# Reading a Minibinder's Interface with a CheW-like Domain, One Mutant at a Time

An arginine stands on a strand of our target, flanked by leucines and isoleucines: a positive charge in greasy company. The target is a CheW-like domain-containing protein from Nitrospirota, possibly just one domain of it, and the binder is a helical miniprotein of 82 residues.

Target: MDEDTRFLILSLDGDSYALPISRLQEITVPRDIHKDDGLSTLFEGAVEYRGRPIPVLNPKKVLNLAGKPGGVLLVVKGAKGPLGVLADEVREIIESNQKPAPVPAGVMDRGIRVFRGLIRHKGELILLLNEDGLVQ

Starting binder: KKISKEEFVKLLSKESPDDKDEFLEILLEAFAEKSKSKDDYKKILKFWKAFNAFVKKNKKKLDPKETIRLFIDFVRFLRQFL

Predicted structure:
Amino acid sequence: MDEDTRFLILSLDGDSYALPISRLQEITVPRDIHKDDGLSTLFEGAVEYRGRPIPVLNPKKVLNLAGKPGGVLLVVKGAKGPLGVLADEVREIIESNQKPAPVPAGVMDRGIRVFRGLIRHKGELILLLNEDGLVQ
Amino acid sequence: KKISKEEFVKLLSKESPDDKDEFLEILLEAFAEKSKSKDDYKKILKFWKAFNAFVKKNKKKLDPKETIRLFIDFVRFLRQFL
């Protein structure tokens, strides 16, 4: 199997973003998110996943986007274990062998690691999220 | 009158003395697929230069979260031309 050539397309605040399918463990509905004072304000709280709590990140807060937390829960493989990520919608799964273009140097030089890069799909520009960079 | 994609890329490379920017290449490929006019290419180049100049000039004033928002807004603006 080649490296990540399949991506989940999701929406946040009306725009499409992507995550590698290889990092995706589950797509479900966020239920019973409970507050956790040990988590930063970037998180909506925690949910039970396979018998243990996992943190639930609101990427809109990380990306400085507007709107309510998304109603779709994506469970992804994070560097510190499973991570919940809230999206507004799941739009499609695409396959692309395109090498993602890095974000501009002015952005990368700031230590910003929230994006893996940019790809083009059906004439649209889609930002690839870096699930490990979202939690810093 | 009309500038080919290849000639336009050469102009962009000359305008930016650094090496060819992969992000800009993807933008040009997307716009070439949409059969954009010479004026649209000039606008995109102008906005690209303005974005990079603004981020560079304000490096110490912008925190990372503000830079993320500016970049997302820039991509949203570019999408209007696709």

Every structure and binding effect described here is computed, and none is measured. Each mutant makes its substitutions in the best design so far, initially the starting binder, and is compared with it.

## R79->V

Problem: What happens with R79->V, late in the binder's helix 4?

Solution: The substitution is predicted to be damaging. R79 forms a salt bridge with the target's D15 and hydrogen bonds to the backbone of its S16 and L125. Valine's side chain can do neither, which may be why the mutant cannot be reliably placed on the target. R79 stays.

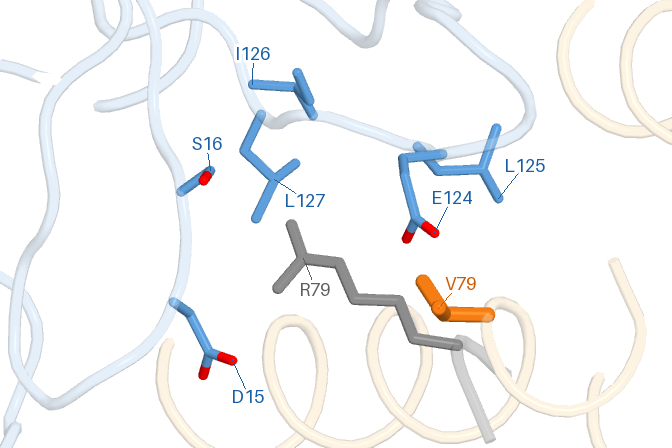
R79->V near the target's D15, S16 and L125, with the old side chain gray, the new one orange and target residues blue. Here and below, any dashes link polar atoms that lie close in one sampled model; the description keeps to bonds found in a majority of the models.

## P64->N

Problem: How does P64->N fare at the start of helix 4?

Solution: It is predicted to be advantageous and is carried forward. Both residues lie against the target's I112. Elsewhere, binder R79 gains contact with target L125, while binder T67 loses target V107. These shifts offer no clear explanation, though asparagine may allow the helix end more freedom than proline.

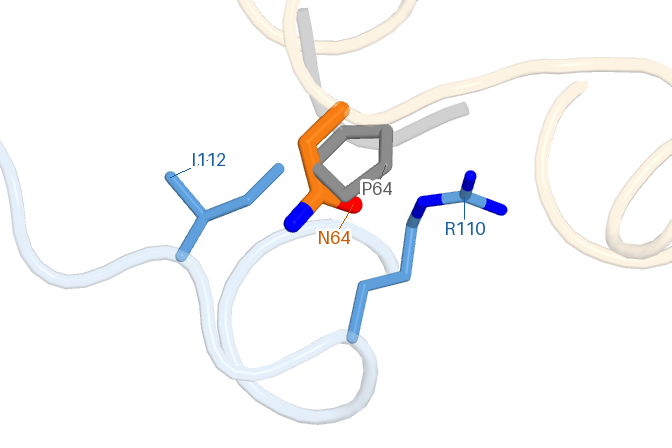
P64->N beside the target's R110 and I112.

## W48->Y and F71->L

Problem: What comes of pairing W48->Y in helix 3 with F71->L in helix 4?

Solution: The pair is predicted to be strongly advantageous, and both are adopted. Y48 meets the target's P104, as tryptophan did. L71 keeps the target's V103, P104 and F115 but gives up V107 and L127. Binder F23 now reaches target V103, and binder N64 hydrogen bonds to target R110. Smaller side chains may let the helices settle better, but neither substitution can be credited alone.

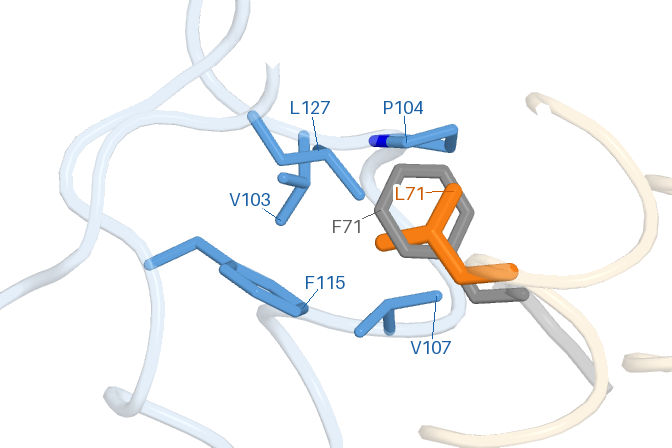
F71->L among the target's V103, P104, V107, F115 and L127.

## F23->M

Problem: What does F23->M do in helix 2?

Solution: The predicted effect is severely damaging. F23 covers the target's V103, P104 and L118; methionine misses V103, and binder I26 loses target L118. A broad, rigid ring probably fills this hydrophobic patch better than a flexible chain. We keep F23.

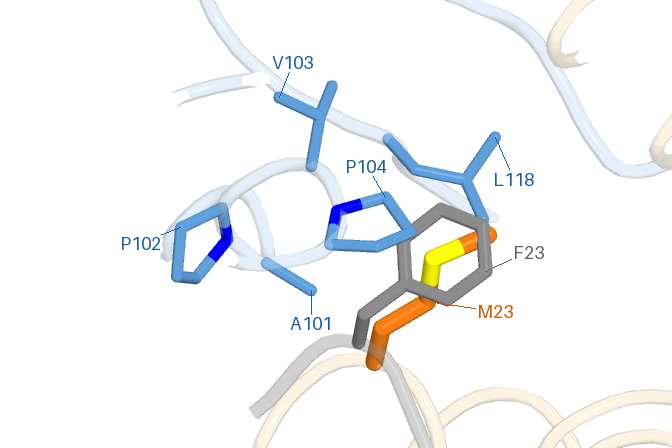
F23->M next to the target's V103, P104 and L118.

## L82->F

Problem: How does the binder respond to L82->F at its C-terminus?

Solution: This mutant is predicted to be highly damaging and is dropped. Either residue touches the target's L125, but contacts shift elsewhere. Despite some gains, binder E22, F23 and L27 lose target A101, V103 and L125, respectively. The bulkier ring may nudge helix 2 out of position.

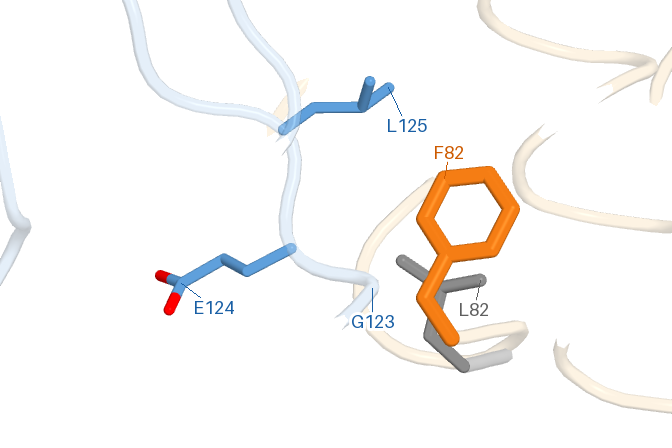
L82->F by the target's G123, E124 and L125.

## L62->V and L71->K

Problem: What follows from L62->V, in the loop before helix 4, together with L71->K?

Solution: Together they are predicted to be very damaging, and both are discarded. L62's backbone hydrogen bonds to the target's R110, and L71 nestles against its V103, P104 and F115. The mutant yields no trustworthy binding arrangement. Burying lysine's charge among hydrophobic residues is a plausible cause, but the valine may contribute too.

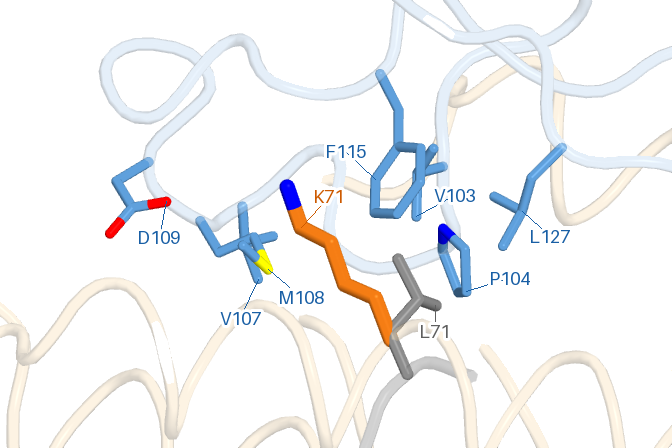
L71->K with the target's V103, P104, V107 and F115.

## L27->V

Problem: What is the effect of L27->V in helix 2?

Solution: Valine is predicted to be advantageous, giving a new best design so far. It preserves leucine's contact with the target's L125, while binder E33 gains contacts with target K122 and G123. The shorter side chain may let the helix draw closer to that loop.

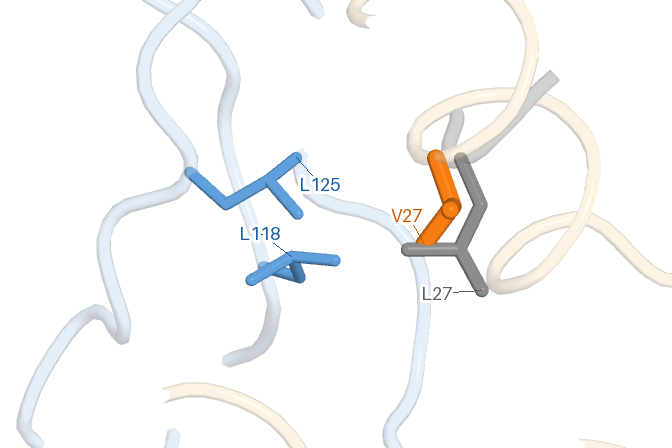
L27->V near the target's L118 and L125.

## R79->K

Problem: What about R79->K in helix 4?

Solution: Lysine is predicted to be tolerated, with no real gain, so arginine remains. K79 retains the salt bridge to the target's D15 but loses the hydrogen bonds to its S16 and L125. Read alongside R79->V, this suggests that a long, positive side chain matters more than those bonds.

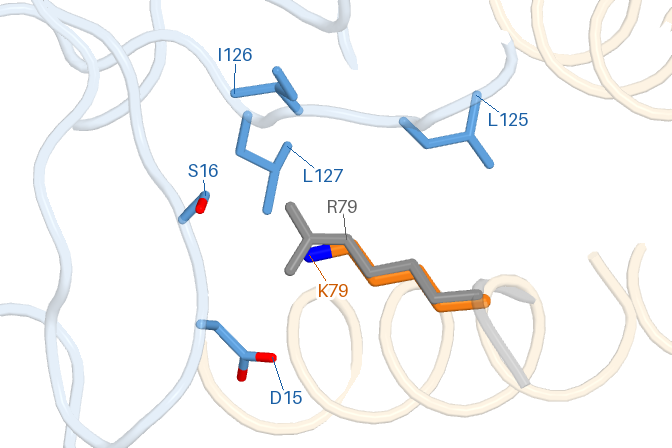
R79->K facing the target's D15, S16 and L125.

## E33->D

Problem: Does E33->D in helix 2 change the picture?

Solution: Its predicted effect is neutral, and E33 stays. Aspartate keeps the salt bridge to the target's R120 and still touches its G123, but loses the K122 contact and the hydrogen bond to G123's backbone. Preserving the charge pair seems sufficient.

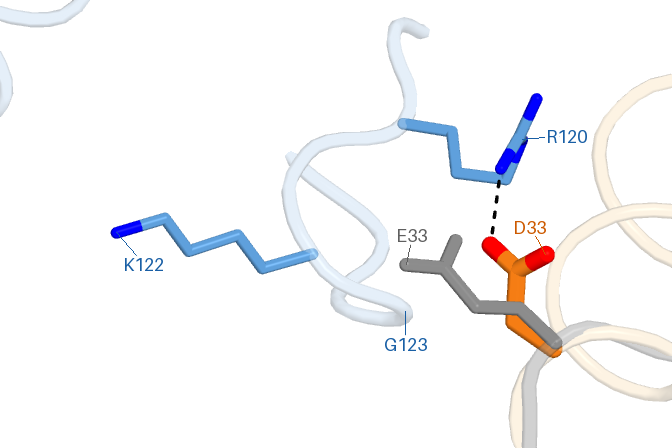
E33->D beside the target's R120, K122 and G123.

## I26->D

Problem: Where does I26->D, also in helix 2, lead?

Solution: It is predicted to be strongly damaging and is set aside. I26 rests on the target's Q98, A101 and L118, while aspartate holds only A101. Binder F23 also loses target V103, and binder E33 loses target K122. A carboxylate probably makes a poor cover for this largely nonpolar surface.

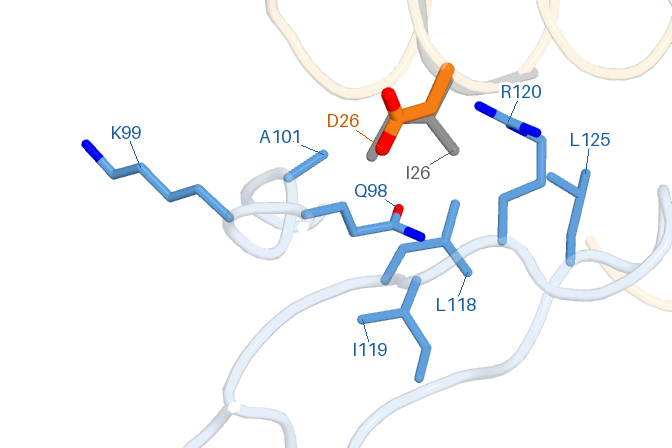
I26->D near the target's Q98, A101 and L118.

## T67->Q

Problem: How does T67->Q play out in helix 4?

Solution: Glutamine is predicted to be severely damaging, so threonine stays. T67 touches the target's V107, R110 and I112 and hydrogen bonds to R110; Q67 keeps only V107. The backbones of binder K59 and L62 lose their bonds to that arginine as well. The longer side chain appears to disrupt the whole network.

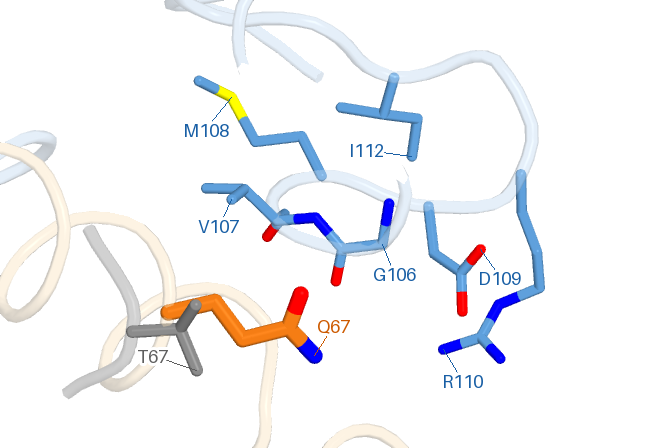
T67->Q among the target's V107, R110 and I112.

## E29->D and D63->S

Problem: What results from E29->D in helix 2 plus D63->S in the loop before helix 4?

Solution: The combination is predicted to be tolerated, but makes no headway and is not kept. D29 still touches the target's R120 without glutamate's salt bridge. Binder position 63 only grazes target R110 either way. Binder E33 keeps its own bridge to R120, which may cushion the loss.

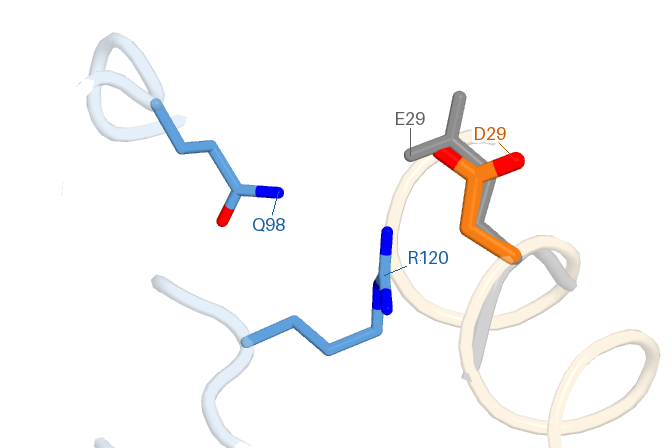
E29->D with the target's Q98 and R120.

## L62->Q

Problem: What does the loop substitution L62->Q do?

Solution: The prediction is that it is damaging, and L62 is retained. Leucine's backbone hydrogen bonds to the target's R110, whereas Q62 has no consistent contact with the target. Binder N58 picks up a backbone bond to R110, and binder E29 loses its bridge to target R120. Since glutamine offers the same backbone atoms, leucine's side chain may help by holding the loop in shape.

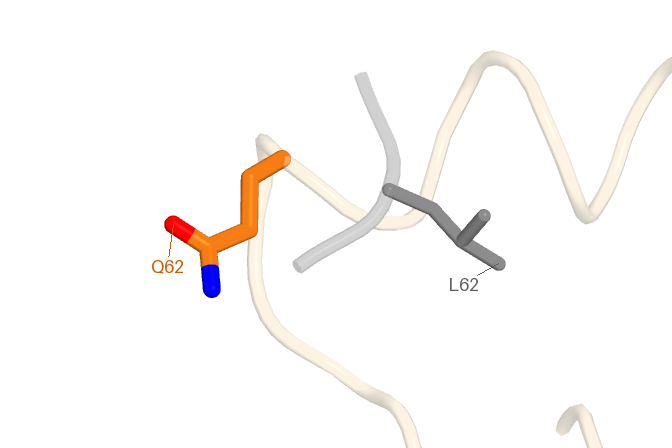
L62->Q with the old binder superimposed on the new pose, and no target residue near enough to draw.

## R69->H

Problem: What difference does R69->H make in helix 4?

Solution: Histidine is predicted to be tolerated, leaving things about level, so R69 stays. Both residues hydrogen bond to the backbone of the target's N64, though only arginine also leans against it. That extra contact and the full positive charge seem dispensable.

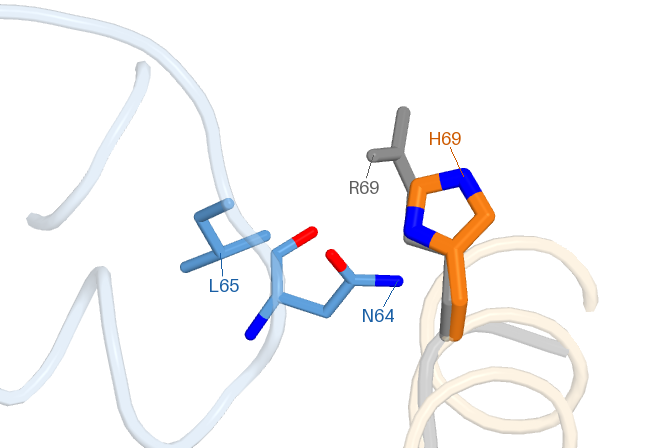
R69->H by the target's N64 and L65.

## E29->D and E33->D

Problem: What if helix 2 takes both E29->D and E33->D?

Solution: The double mutant is predicted to be neutral and is not adopted. D29 touches the target's R120 but loses the salt bridge, while D33 keeps its bridge and lets go of target K122 and G123. Once again, a single bridge to R120 looks adequate.

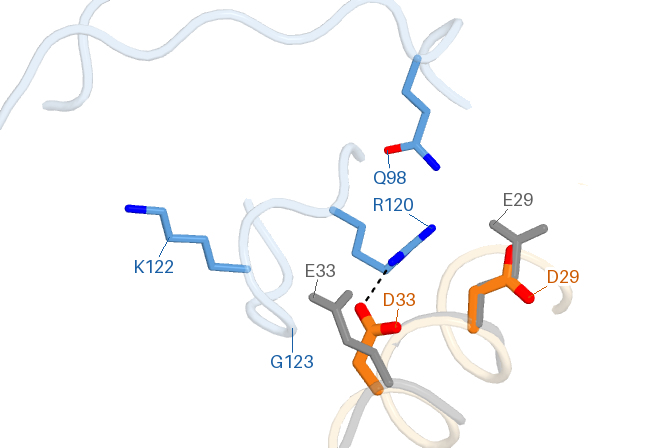
E29->D and E33->D around the target's Q98, R120, K122 and G123.

## I26->V

Problem: How does I26->V fare in helix 2?

Solution: Valine is predicted to be tolerated, without an advantage, so I26 remains. It trades the target's Q98 and A101 for I119 while holding on to L118. Aspartate lost L118, which suggests that nonpolar cover there counts for more than exact size.

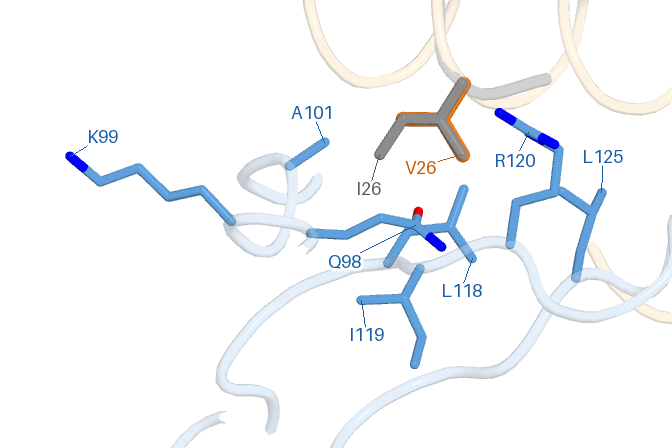
I26->V near the target's Q98, A101, L118 and I119.

## What this target wants

The best design overall carries L27->V, W48->Y, P64->N and F71->L. It is predicted to be strongly advantageous over the start, and its interface is modelled with confidence.

Final binder: KKISKEEFVKLLSKESPDDKDEFLEIVLEAFAEKSKSKDDYKKILKFYKAFNAFVKKNKKKLDNKETIRLLIDFVRFLRQFL

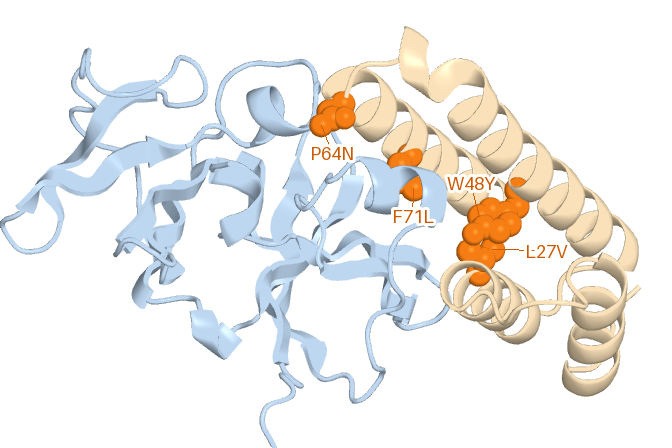
The final complex, with the target pale blue, the binder pale orange and side chains that differ from the start as orange spheres.

The predictions favor a closely fitted hydrophobic center. On the binder, that means phenylalanine at 23 over the target's V103, P104 and L118, isoleucine or valine at 26 against its L118, and valine at 27 and leucine at 82 against its L125. Tyrosine at 48 and leucine at 71 are favored as a pair around the target's P104. Binder I68, I72 and V75 extend this nonpolar surface, though they are never varied.

Around the center, the predictions favor arginine or lysine at binder position 79 for the target's D15, and an acid at 33 for its R120. Near the target's R110 and I112, they prefer threonine at binder position 67, leucine at 62 and asparagine at 64. Binder positions 29, 63 and 69 accept the alternatives tried.

The computed results argue against a charge at binder position 26 and probably 71, methionine at 23, valine at 79, an aromatic ring at 82, and glutamine at 62 or 67.